A glutamate on one of the target's helices lay at the heart of the site, with the first binding loop of a nanobody gathered around it. The target was a saposin B-type domain-containing protein from the Aspergillaceae, and the part of its surface in question mixed acidic side chains with aliphatic ones. All structures and outcomes described here came from computational prediction, and none was tested experimentally.

Target sequence: MKLTLLTMLSALSVTWAIPFTSGADNVLARRDAECDFCKDVNGRMIQEIGNFRTEEKIVSTLENICSLYKRSEQSKCDNFIEKNANELIHILVEESDPSAACTLLGSCV

Starting nanobody sequence: QVQLVESGGGLVQAGGSLRLSCAASRRSLFLYNIAWFRQAPGKEREFVAKISWDGGSTTYGDSVKGRFTISRDNAEYLVYLQMDSLKPEDTAVYYCAAIILTYDSTRPSDYHYWGQGTQVTVSS

Predicted complex (target, then binder):
């Protein structure tokens, strides 16, 4: 018999320590990961675009940005770019803060 | 930079069919609206058909409406031009061209990336 019973038999003290039992915790962890990935991509985008924020430069950067990721993450990067390409072009013409860009995309709160 | 390569051209009898393919060198084809243009000897490039980056919108030149169909497969990085009911006046070099997805145009001068072209010859 597991002593986590004490957590299971008396639910009082476990409310703060049970990460596996909360769907809200899983949703928050997923949203945090989506936000972090969005900021990582946009940070790399902004660095590669530099000071010339034309739609052509942004598209050129979008074409190559996923090659900067290791192969196991390239599909995730490709999906992110495919989903957001049109909006990213419009946002990154003026936005130079990755967190702000990701809030505009809805990946961050 | 996207690179485009056309294929599928050839000689065909009037009334026949051909399917042209435009292959992108990279998986970035979804960043572009794609058009087909054609050029007969001594003439300017003529708009044939265009398709939006997501495949949601197509437009055709008046001379090809009802006979040609443009489509795209972004998963395979391909754009197709199905040409049916071919006529001798369809004889030309056919070019695939790309413009970034935020623009919409039927003018050759607005397109930045071009393939080398594929010859289509329609004999009577």
């Amino acid at each position: 018999m597991k002593l986590t019973l004490l957590t299971m038999l008396s639910a009082l003290s476990v409310t703060w320590a049970i990460p596996f039992t909360s769907g809200a915790d899983n949703v928050l962890a997923r949203r945090d990961a989506e936000c972090d990935f969005c900021k990582d991509v946009n940070g790399r985008m902004i660095q590669e675009i530099g000071n010339f924020r034309t739609e052509e430069k942004i598209v050129s950067t979008l074409e190559n940005i996923c090659s900067l990721y290791k192969r196991s993450e390239q599909s995730k990067c490709d999906n992110f770019i495919e989903k957001n390409a049109n909006e990213l072009i419009h946002i990154l013409v003026e936005e130079s803060d990755p967190s702000a860009a990701c809030t505009l995309l809805g990946s961050c709160v | 930079q996207v690179q485009l390569v056309e294929s599928g051209g050839g000689l065909v009898q009037a009334g026949g069919s051909l399917r042209l393919s435009c292959a992108a060198s990279r998986r970035s084809l979804f960043l572009y609206n794609i058009a087909w243009f054609r050029q007969a000897p001594g003439k300017e490039r003529e708009f044939v058909a265009k398709i939006s980056w997501d495949g949601g919108s197509t437009t055709y030149g008046d001379s090809v409406k009802g006979r040609f169909t443009i489509s795209r497969d972004n998963a395979e990085y391909l754009v197709y031009l199905q040409m049916d009911s071919l006529k001798p006046e369809d004889t030309a070099v056919y070019y695939c061209a790309a413009i970034i997805l935020t623009y919409d145009s039927t003018r050759p001068s607005d397109y930045h990336y071009w393939g080398q072209g594929t010859q289509v010859t329609v004999s009577s």

Residues were numbered sequentially along each chain, without an antibody numbering scheme. The central glutamate was the target's Glu63. In the starting complex, the binder's CDR1 covered this residue and its neighbours Val59 and Leu62, and extended to the target's Asp78, Ile81 and Glu82. CDR2 rested against the target's Asn86, while CDR3 stretched from Glu55 and Glu56 across to Ile89. Every change was made in the binder, and each variant was compared with the parent sequence, meaning the best design up to that point.

For L101F, in CDR3, predicted binding went down sharply. The binder's Leu101 had packed against Asn86 and Ile89 of the target, and with phenylalanine there the complex could not be modelled with confidence. Both side chains are hydrophobic, which suggested that the larger, rigid ring was the wrong shape for this spot.

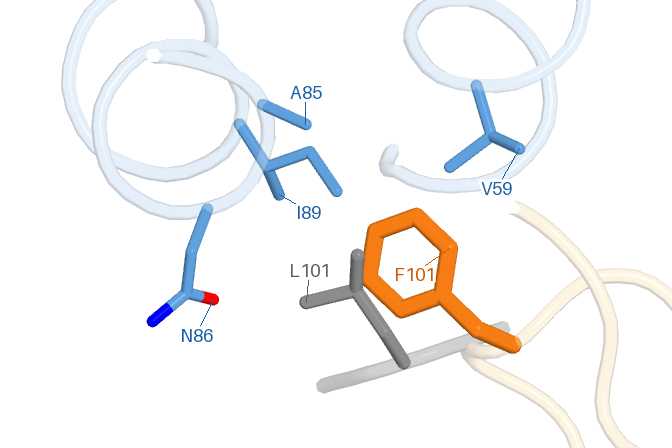
L101F near target Val59, Ala85, Asn86 and Ile89, with the old side chain in gray, the new one in orange and the target's residues in blue. Throughout, dashed lines are the polar contacts of just the one model drawn; the discussion ignores those that don't recur across predictions.

Predicted engagement of the target by the variant carrying L31D and Y103M waned greatly, and no reliable pose emerged. Leu31 in CDR1 had lain against the target's Val59, Leu62 and Glu63, whereas Tyr103 in CDR3 had only grazed Glu55. A carboxylate among aliphatic groups and beside a glutamate was the likelier problem, although the two changes were not separated.

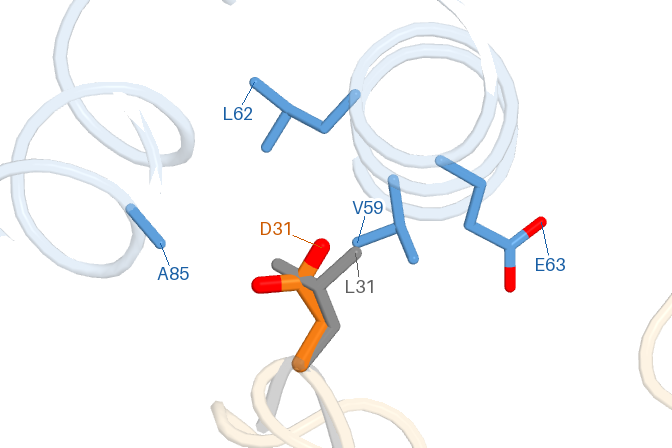
L31D, overlaid on the parent's pose, with target Val59, Leu62, Glu63 and Ala85.

When L31M with H112R was set against the parent sequence, the predicted advantage went to the parent. Met31 kept the target partners of the leucine, and Arg112 in CDR3 turned a hydrogen bond with the target's Glu56 into a salt bridge. The binder's Ser28 gained a hydrogen bond to Glu63, but its Tyr32 ceased to pack on Val59 and Glu63. That loss may have outweighed the gains, whichever change caused it.

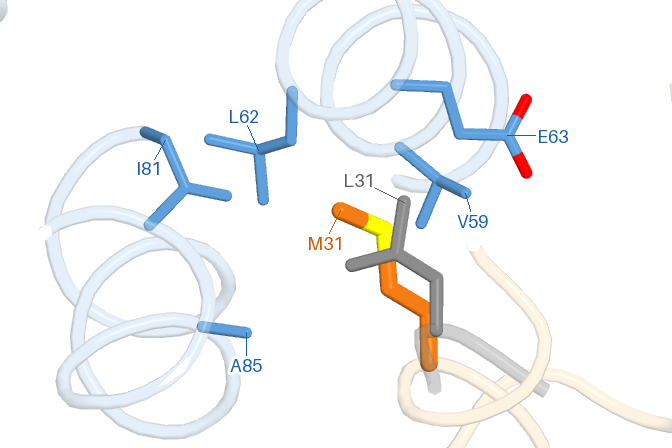
L31M with target Val59, Leu62, Glu63, Ile81 and Ala85.

Once F30S and T102D were in the sequence, expected affinity was far lower, and the binder had no dependable placement. Phe30 in CDR1 had covered the target's Ile81 and Glu82, and Thr102 in CDR3 had hydrogen-bonded to Glu55 while packing on it and on Ile89. Serine offers little surface for packing and aspartate would be expected to repel Glu55, so either could have been responsible.

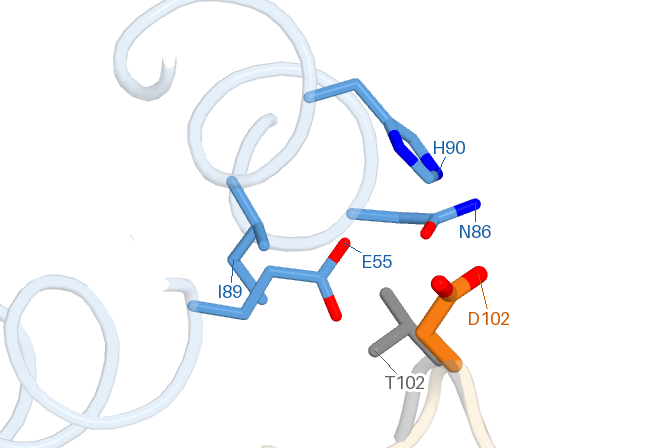
T102D, overlaid on the parent's pose, with target Glu55, Asn86, Ile89 and His90.

With T102R alone, the modelled association seemed to deteriorate. The arginine formed a salt bridge with the target's Glu55 and still reached Ile89, and the binder's Ser28 gained a hydrogen bond to Glu63, but the threonine's packing on Glu55 was gone. A compact side chain that could both pack and hydrogen-bond apparently suited this position better than a long one of complementary charge.

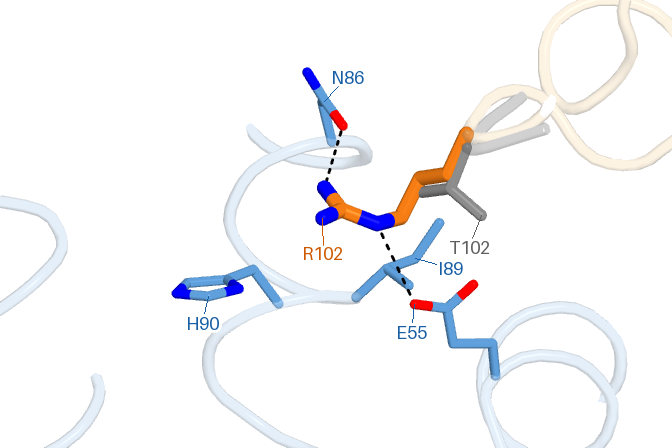
T102R with target Glu55, Asn86, Ile89 and His90.

For R27K and F30Y, both in CDR1, predicted binding went up. Lys27 packed on the target's Asp78 and formed a salt bridge with it, just as the arginine had. Tyr30 retained the phenylalanine's contacts with Ile81 and Glu82 of the target and also reached Ala85. The broader coverage was a plausible source of the gain, but neither change was tested alone. This variant became the parent sequence.

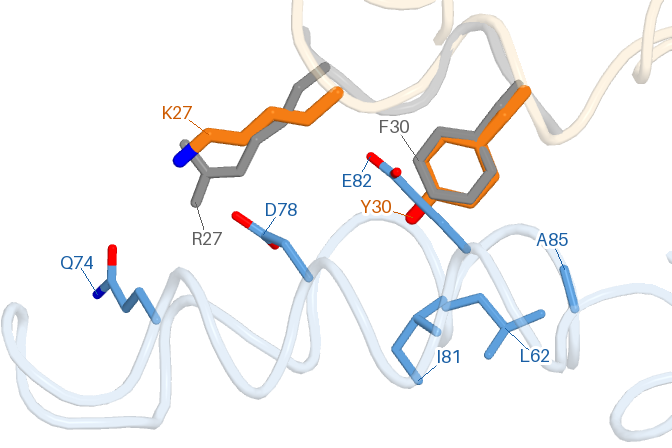
F30Y and R27K with target Leu62, Asp78, Ile81, Glu82 and Ala85.

Modelled engagement of the target by the Y30V variant weakened. Valine still touched the target's Glu82 but no longer met Ile81 or Ala85, and new packing between the binder's Tyr103 and the target's Glu56 did not compensate. Hydrophobicity alone thus appeared insufficient at position 30, where the reach of a ring probably mattered.

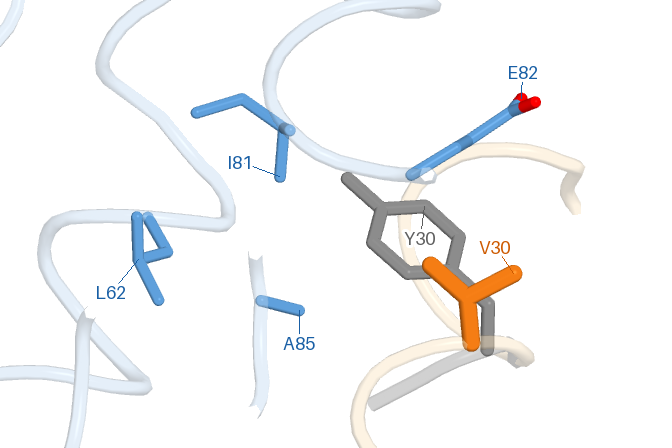
Y30V with target Leu62, Ile81, Glu82 and Ala85.

Between Y103R and the parent sequence, the advantage in predicted binding lay with the variant. In the parent, this CDR3 tyrosine had hydrogen-bonded to the target's Glu56, and the arginine instead formed salt bridges with both Glu55 and Glu56. A long, positively charged side chain is well matched to adjacent carboxylates, and here, unlike at position 102, it seemed to sacrifice no packing. Y103R was carried forward.

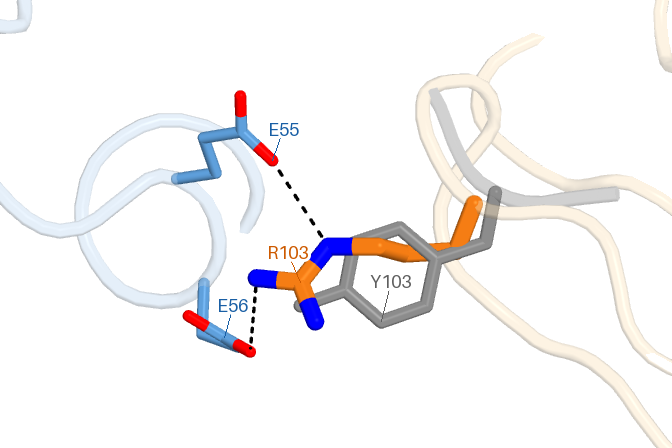
Y103R with target Glu55 and Glu56.

After L31N was introduced, expected affinity was much lower. The leucine's contacts with the target's Val59, Leu62 and Glu63 gave way to a complex with no well-defined arrangement. Asparagine is close to leucine in size and carries no charge, so its polarity was probably enough to disrupt this largely nonpolar contact.

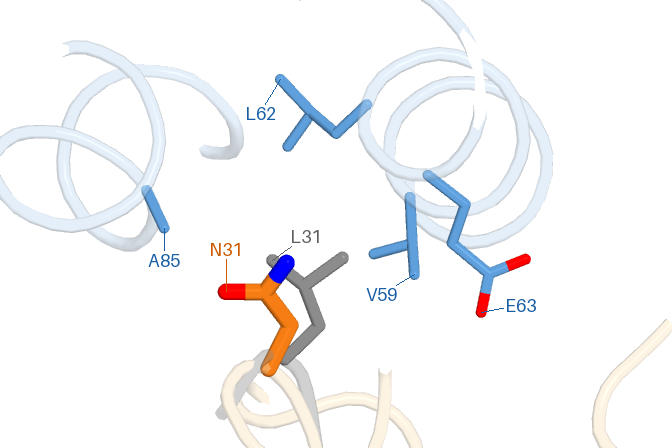
L31N, overlaid on the parent's pose, with target Val59, Leu62, Glu63 and Ala85.

With W53Y, in CDR2, the predicted association seemed to improve. The tryptophan had packed on the target's Asn86, which the tyrosine only brushed, while the binder's Leu101 gained contact with the target's Ala85. The smaller ring may have let CDR3 settle more closely against the helix, since the direct contact at position 53 did not account for the gain. The change joined the parent sequence.

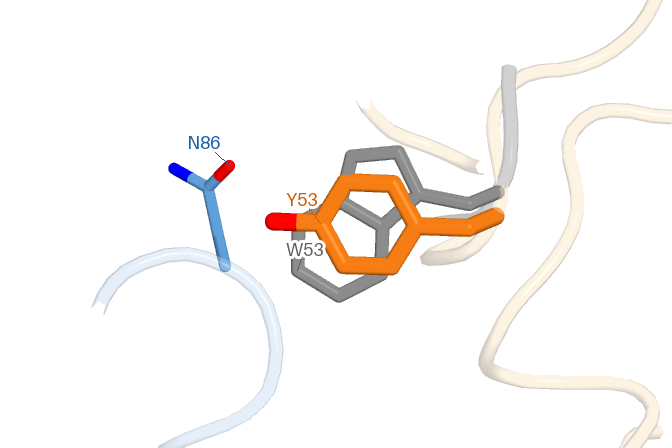
W53Y with target Asn86.

For L31P, computed binding dropped steeply, and the binder could not be placed with confidence. Proline is nonpolar, but its ring folds back onto the backbone and was unlikely to reach the target's Val59, Leu62 and Glu63 as leucine had. It may also have distorted CDR1.

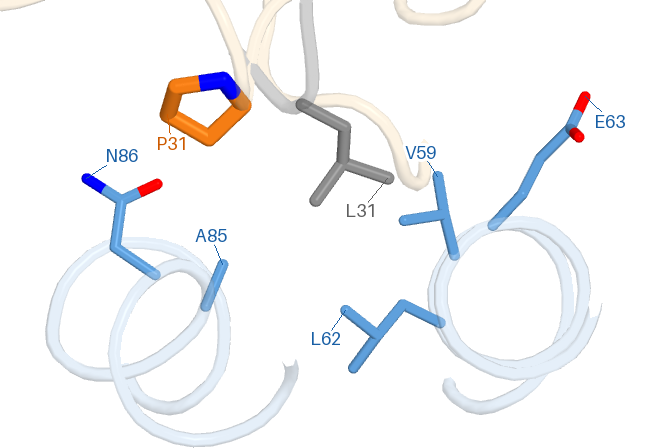
L31P with target Val59, Leu62, Glu63, Ala85 and Asn86.

Predicted engagement by the variant combining Y53F and I100M declined. Phe53 restored packing on the target's Asn86, and Met100 in CDR3 kept the isoleucine's contacts with Glu55, Glu56 and Val59. The larger differences arose in CDR1. The binder's Arg26 left the target's Asn64 for Asn79 and Glu82, Lys27 shifted its packing from Asp78 to Glu63, and Ser28 lost its packing on Glu63. This rearrangement may have been the cost, but it could not be assigned to either change.

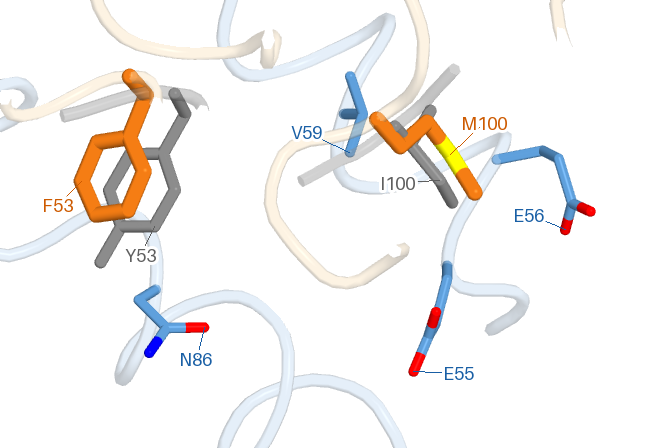
I100M and Y53F with target Glu55, Glu56, Val59 and Asn86.

The comparison of R26N with the parent sequence was roughly a tie in predicted binding. Arg26 in CDR1 had hydrogen-bonded to the target's Asn64, whereas the shorter asparagine made no lasting contact with the target. The bond evidently contributed little, as is common for polar contacts open to solvent. The parent kept its arginine.

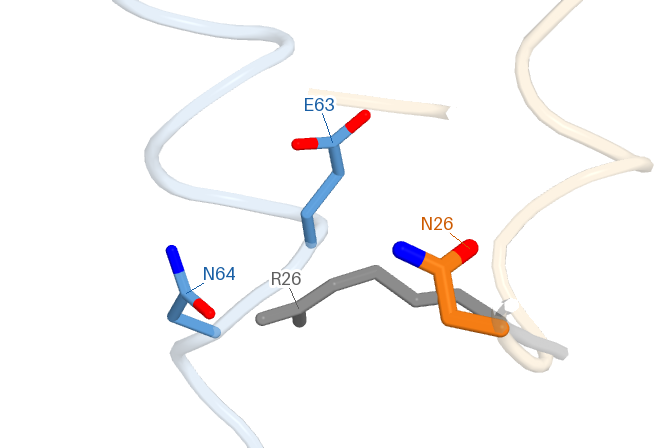
R26N with target Glu63 and Asn64.

Once L31F was in place, expected affinity was markedly lower. The phenylalanine kept the target's Val59, Leu62 and Glu63 as partners and added Ile81 and Ala85, and the binder's Ser28 gained a hydrogen bond to Glu63. Its neighbours in the binder gave way, however: Tyr30 lost Ile81, Tyr32 lost Val59 and Leu101 lost Ala85. The ring seemed to have won its extra surface by crowding out the side chains around it.

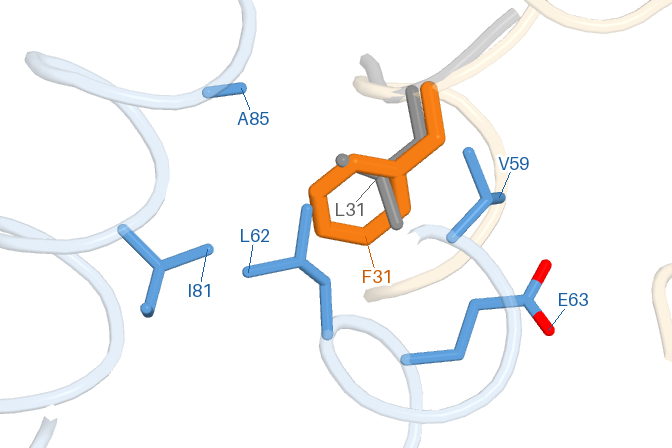
L31F with target Val59, Leu62, Glu63, Ile81 and Ala85.

With K27R and L101P together, the modelled association appeared to deteriorate severely. Arg27 preserved the salt bridge to the target's Asp78 but not the packing, and Pro101 retained Ile89 while losing Ala85 and Asn86. The binder's Arg26 also parted from Asn64, and its Leu31 from Val59. Because arginine had been accommodated at position 27 in the starting design, the proline was the stronger suspect, though this remained an inference.

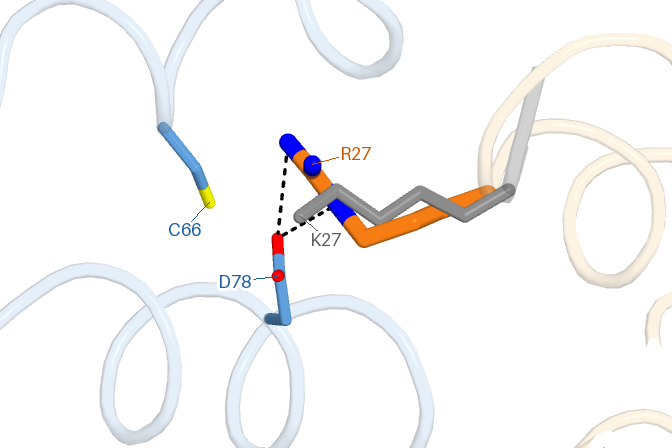
K27R with target Cys66 and Asp78.

For Y30N, predicted binding went down. In this parent the tyrosine packed on the target's Ile81 and Glu82, whereas asparagine made only glancing contact with Glu82. The binder's Leu101 also lost Ala85, although Ser28 gained a hydrogen bond to Glu63. As with valine, a short side chain seemed unable to cover the surface that the ring had occupied.

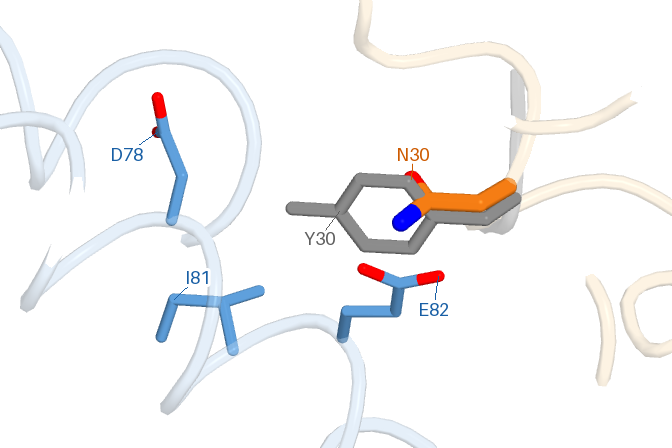
Y30N with target Asp78, Ile81 and Glu82.

Computed engagement of the target by the Y32L variant fell away sharply, leaving no credible pose. Tyr32 in CDR1 had packed on the target's Val59 and Glu63 and had hydrogen-bonded to the latter. Leucine has neither the flat ring nor the hydroxyl, and the result did not reveal which was missed more.

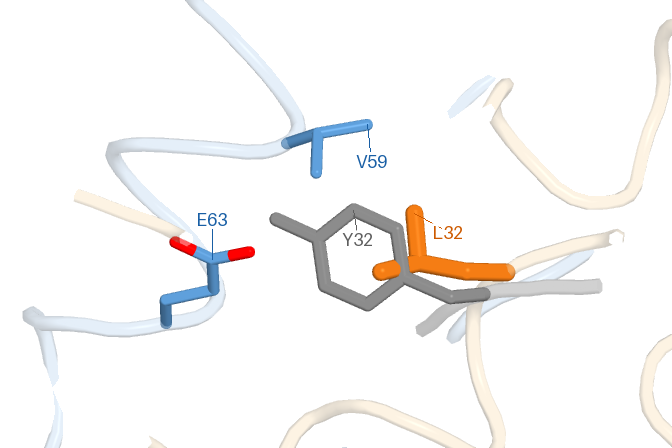
Y32L with target Val59 and Glu63.

When Y32L was paired with L101F and weighed against the parent sequence, the prediction favored the parent by a wide margin. No reliable complex was obtained to replace the contacts of Tyr32 with the target's Val59 and Glu63, or of Leu101 with Ala85, Asn86 and Ile89. Each change had been damaging alone, and exchanging aromatic and aliphatic character between the two positions brought no rescue.

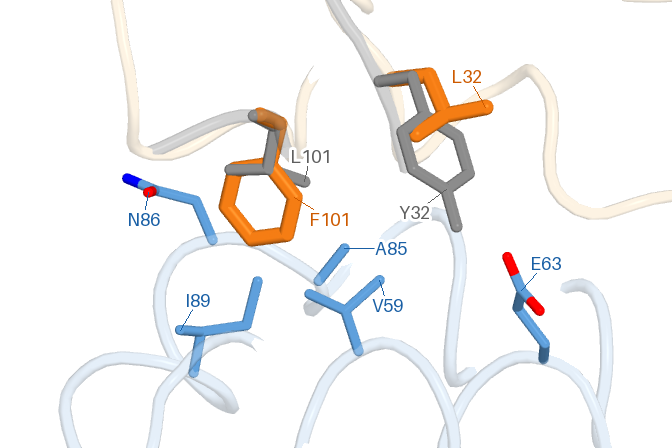
L101F and Y32L, overlaid on the parent's pose, with target Val59, Glu63, Ala85, Asn86 and Ile89.

Once Y30R and L101Y had been introduced, expected affinity was far lower, and the binder's position was left uncertain. Arginine might in principle have paired with the target's Glu82, but it removed the ring that lay on Ile81. Tyrosine at position 101 placed an aromatic group where leucine had met Ala85, Asn86 and Ile89. The outcome resembled that of L101F, although the share of each change was unknown.

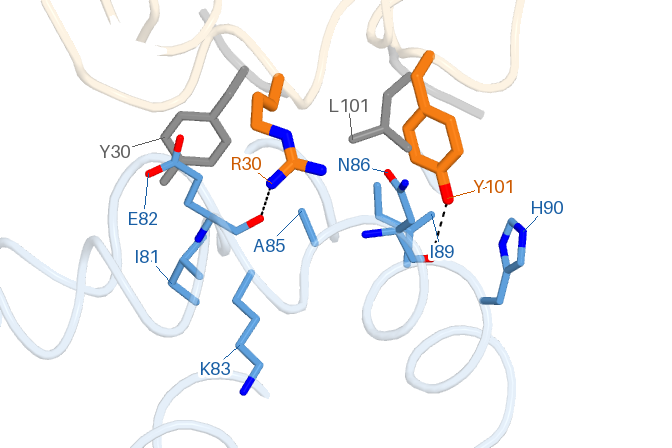
L101Y and Y30R with target Ile81, Glu82, Ala85, Asn86 and Ile89.

The best design overall carried R27K, F30Y, W53Y and Y103R. It was predicted to bind far better than the starting nanobody, with an interface modelled at moderate confidence that also included a backbone hydrogen bond from the framework residue Gln1 to the target's Glu63.

Final nanobody sequence: QVQLVESGGGLVQAGGSLRLSCAASRKSLYLYNIAWFRQAPGKEREFVAKISYDGGSTTYGDSVKGRFTISRDNAEYLVYLQMDSLKPEDTAVYYCAAIILTRDSTRPSDYHYWGQGTQVTVSS

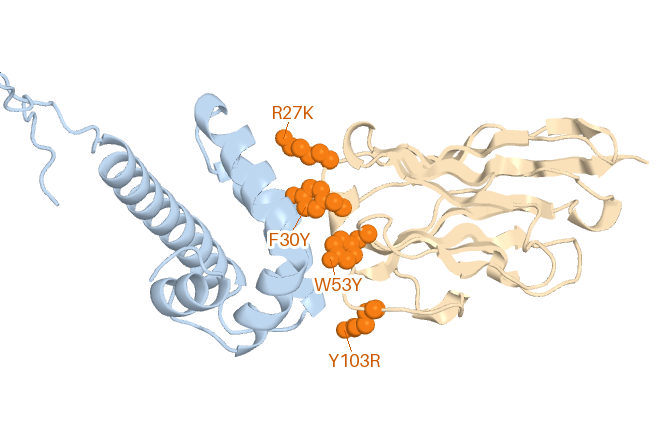
The whole final complex, with the target in pale blue, the binder in pale orange and the side chains that differ from the start as orange spheres.

Taken together, the predictions favored a closely fitted nonpolar centre with positive charge at its edges. The centre rested on the binder's Leu31, against the target's Val59, Leu62 and Glu63, and on Leu101, against Ala85, Asn86 and Ile89. Tyr32 supplied a ring and a hydrogen bond at Glu63, and Ile100 lay on Glu55, Glu56 and Val59. Binder position 30 called for an aromatic ring over the target's Ile81 and Glu82, and position 102 for a compact threonine between Glu55 and Ile89. At the edges, the preferred design set Arg103 against the target's Glu55 and Glu56 and kept a basic residue at position 27 facing Asp78. Tyrosine was favored over tryptophan at position 53, while the hydrogen bond from Arg26 appeared dispensable.

The predictions disfavored polar, aromatic or proline replacements for Leu31, an aromatic ring in place of Leu101, leucine in place of Tyr32, and short side chains at position 30. Acidic residues facing this acidic surface appeared only in paired changes, but both such variants fared very poorly. Even a new salt bridge or a broader contact was not favored where it came at the expense of existing packing.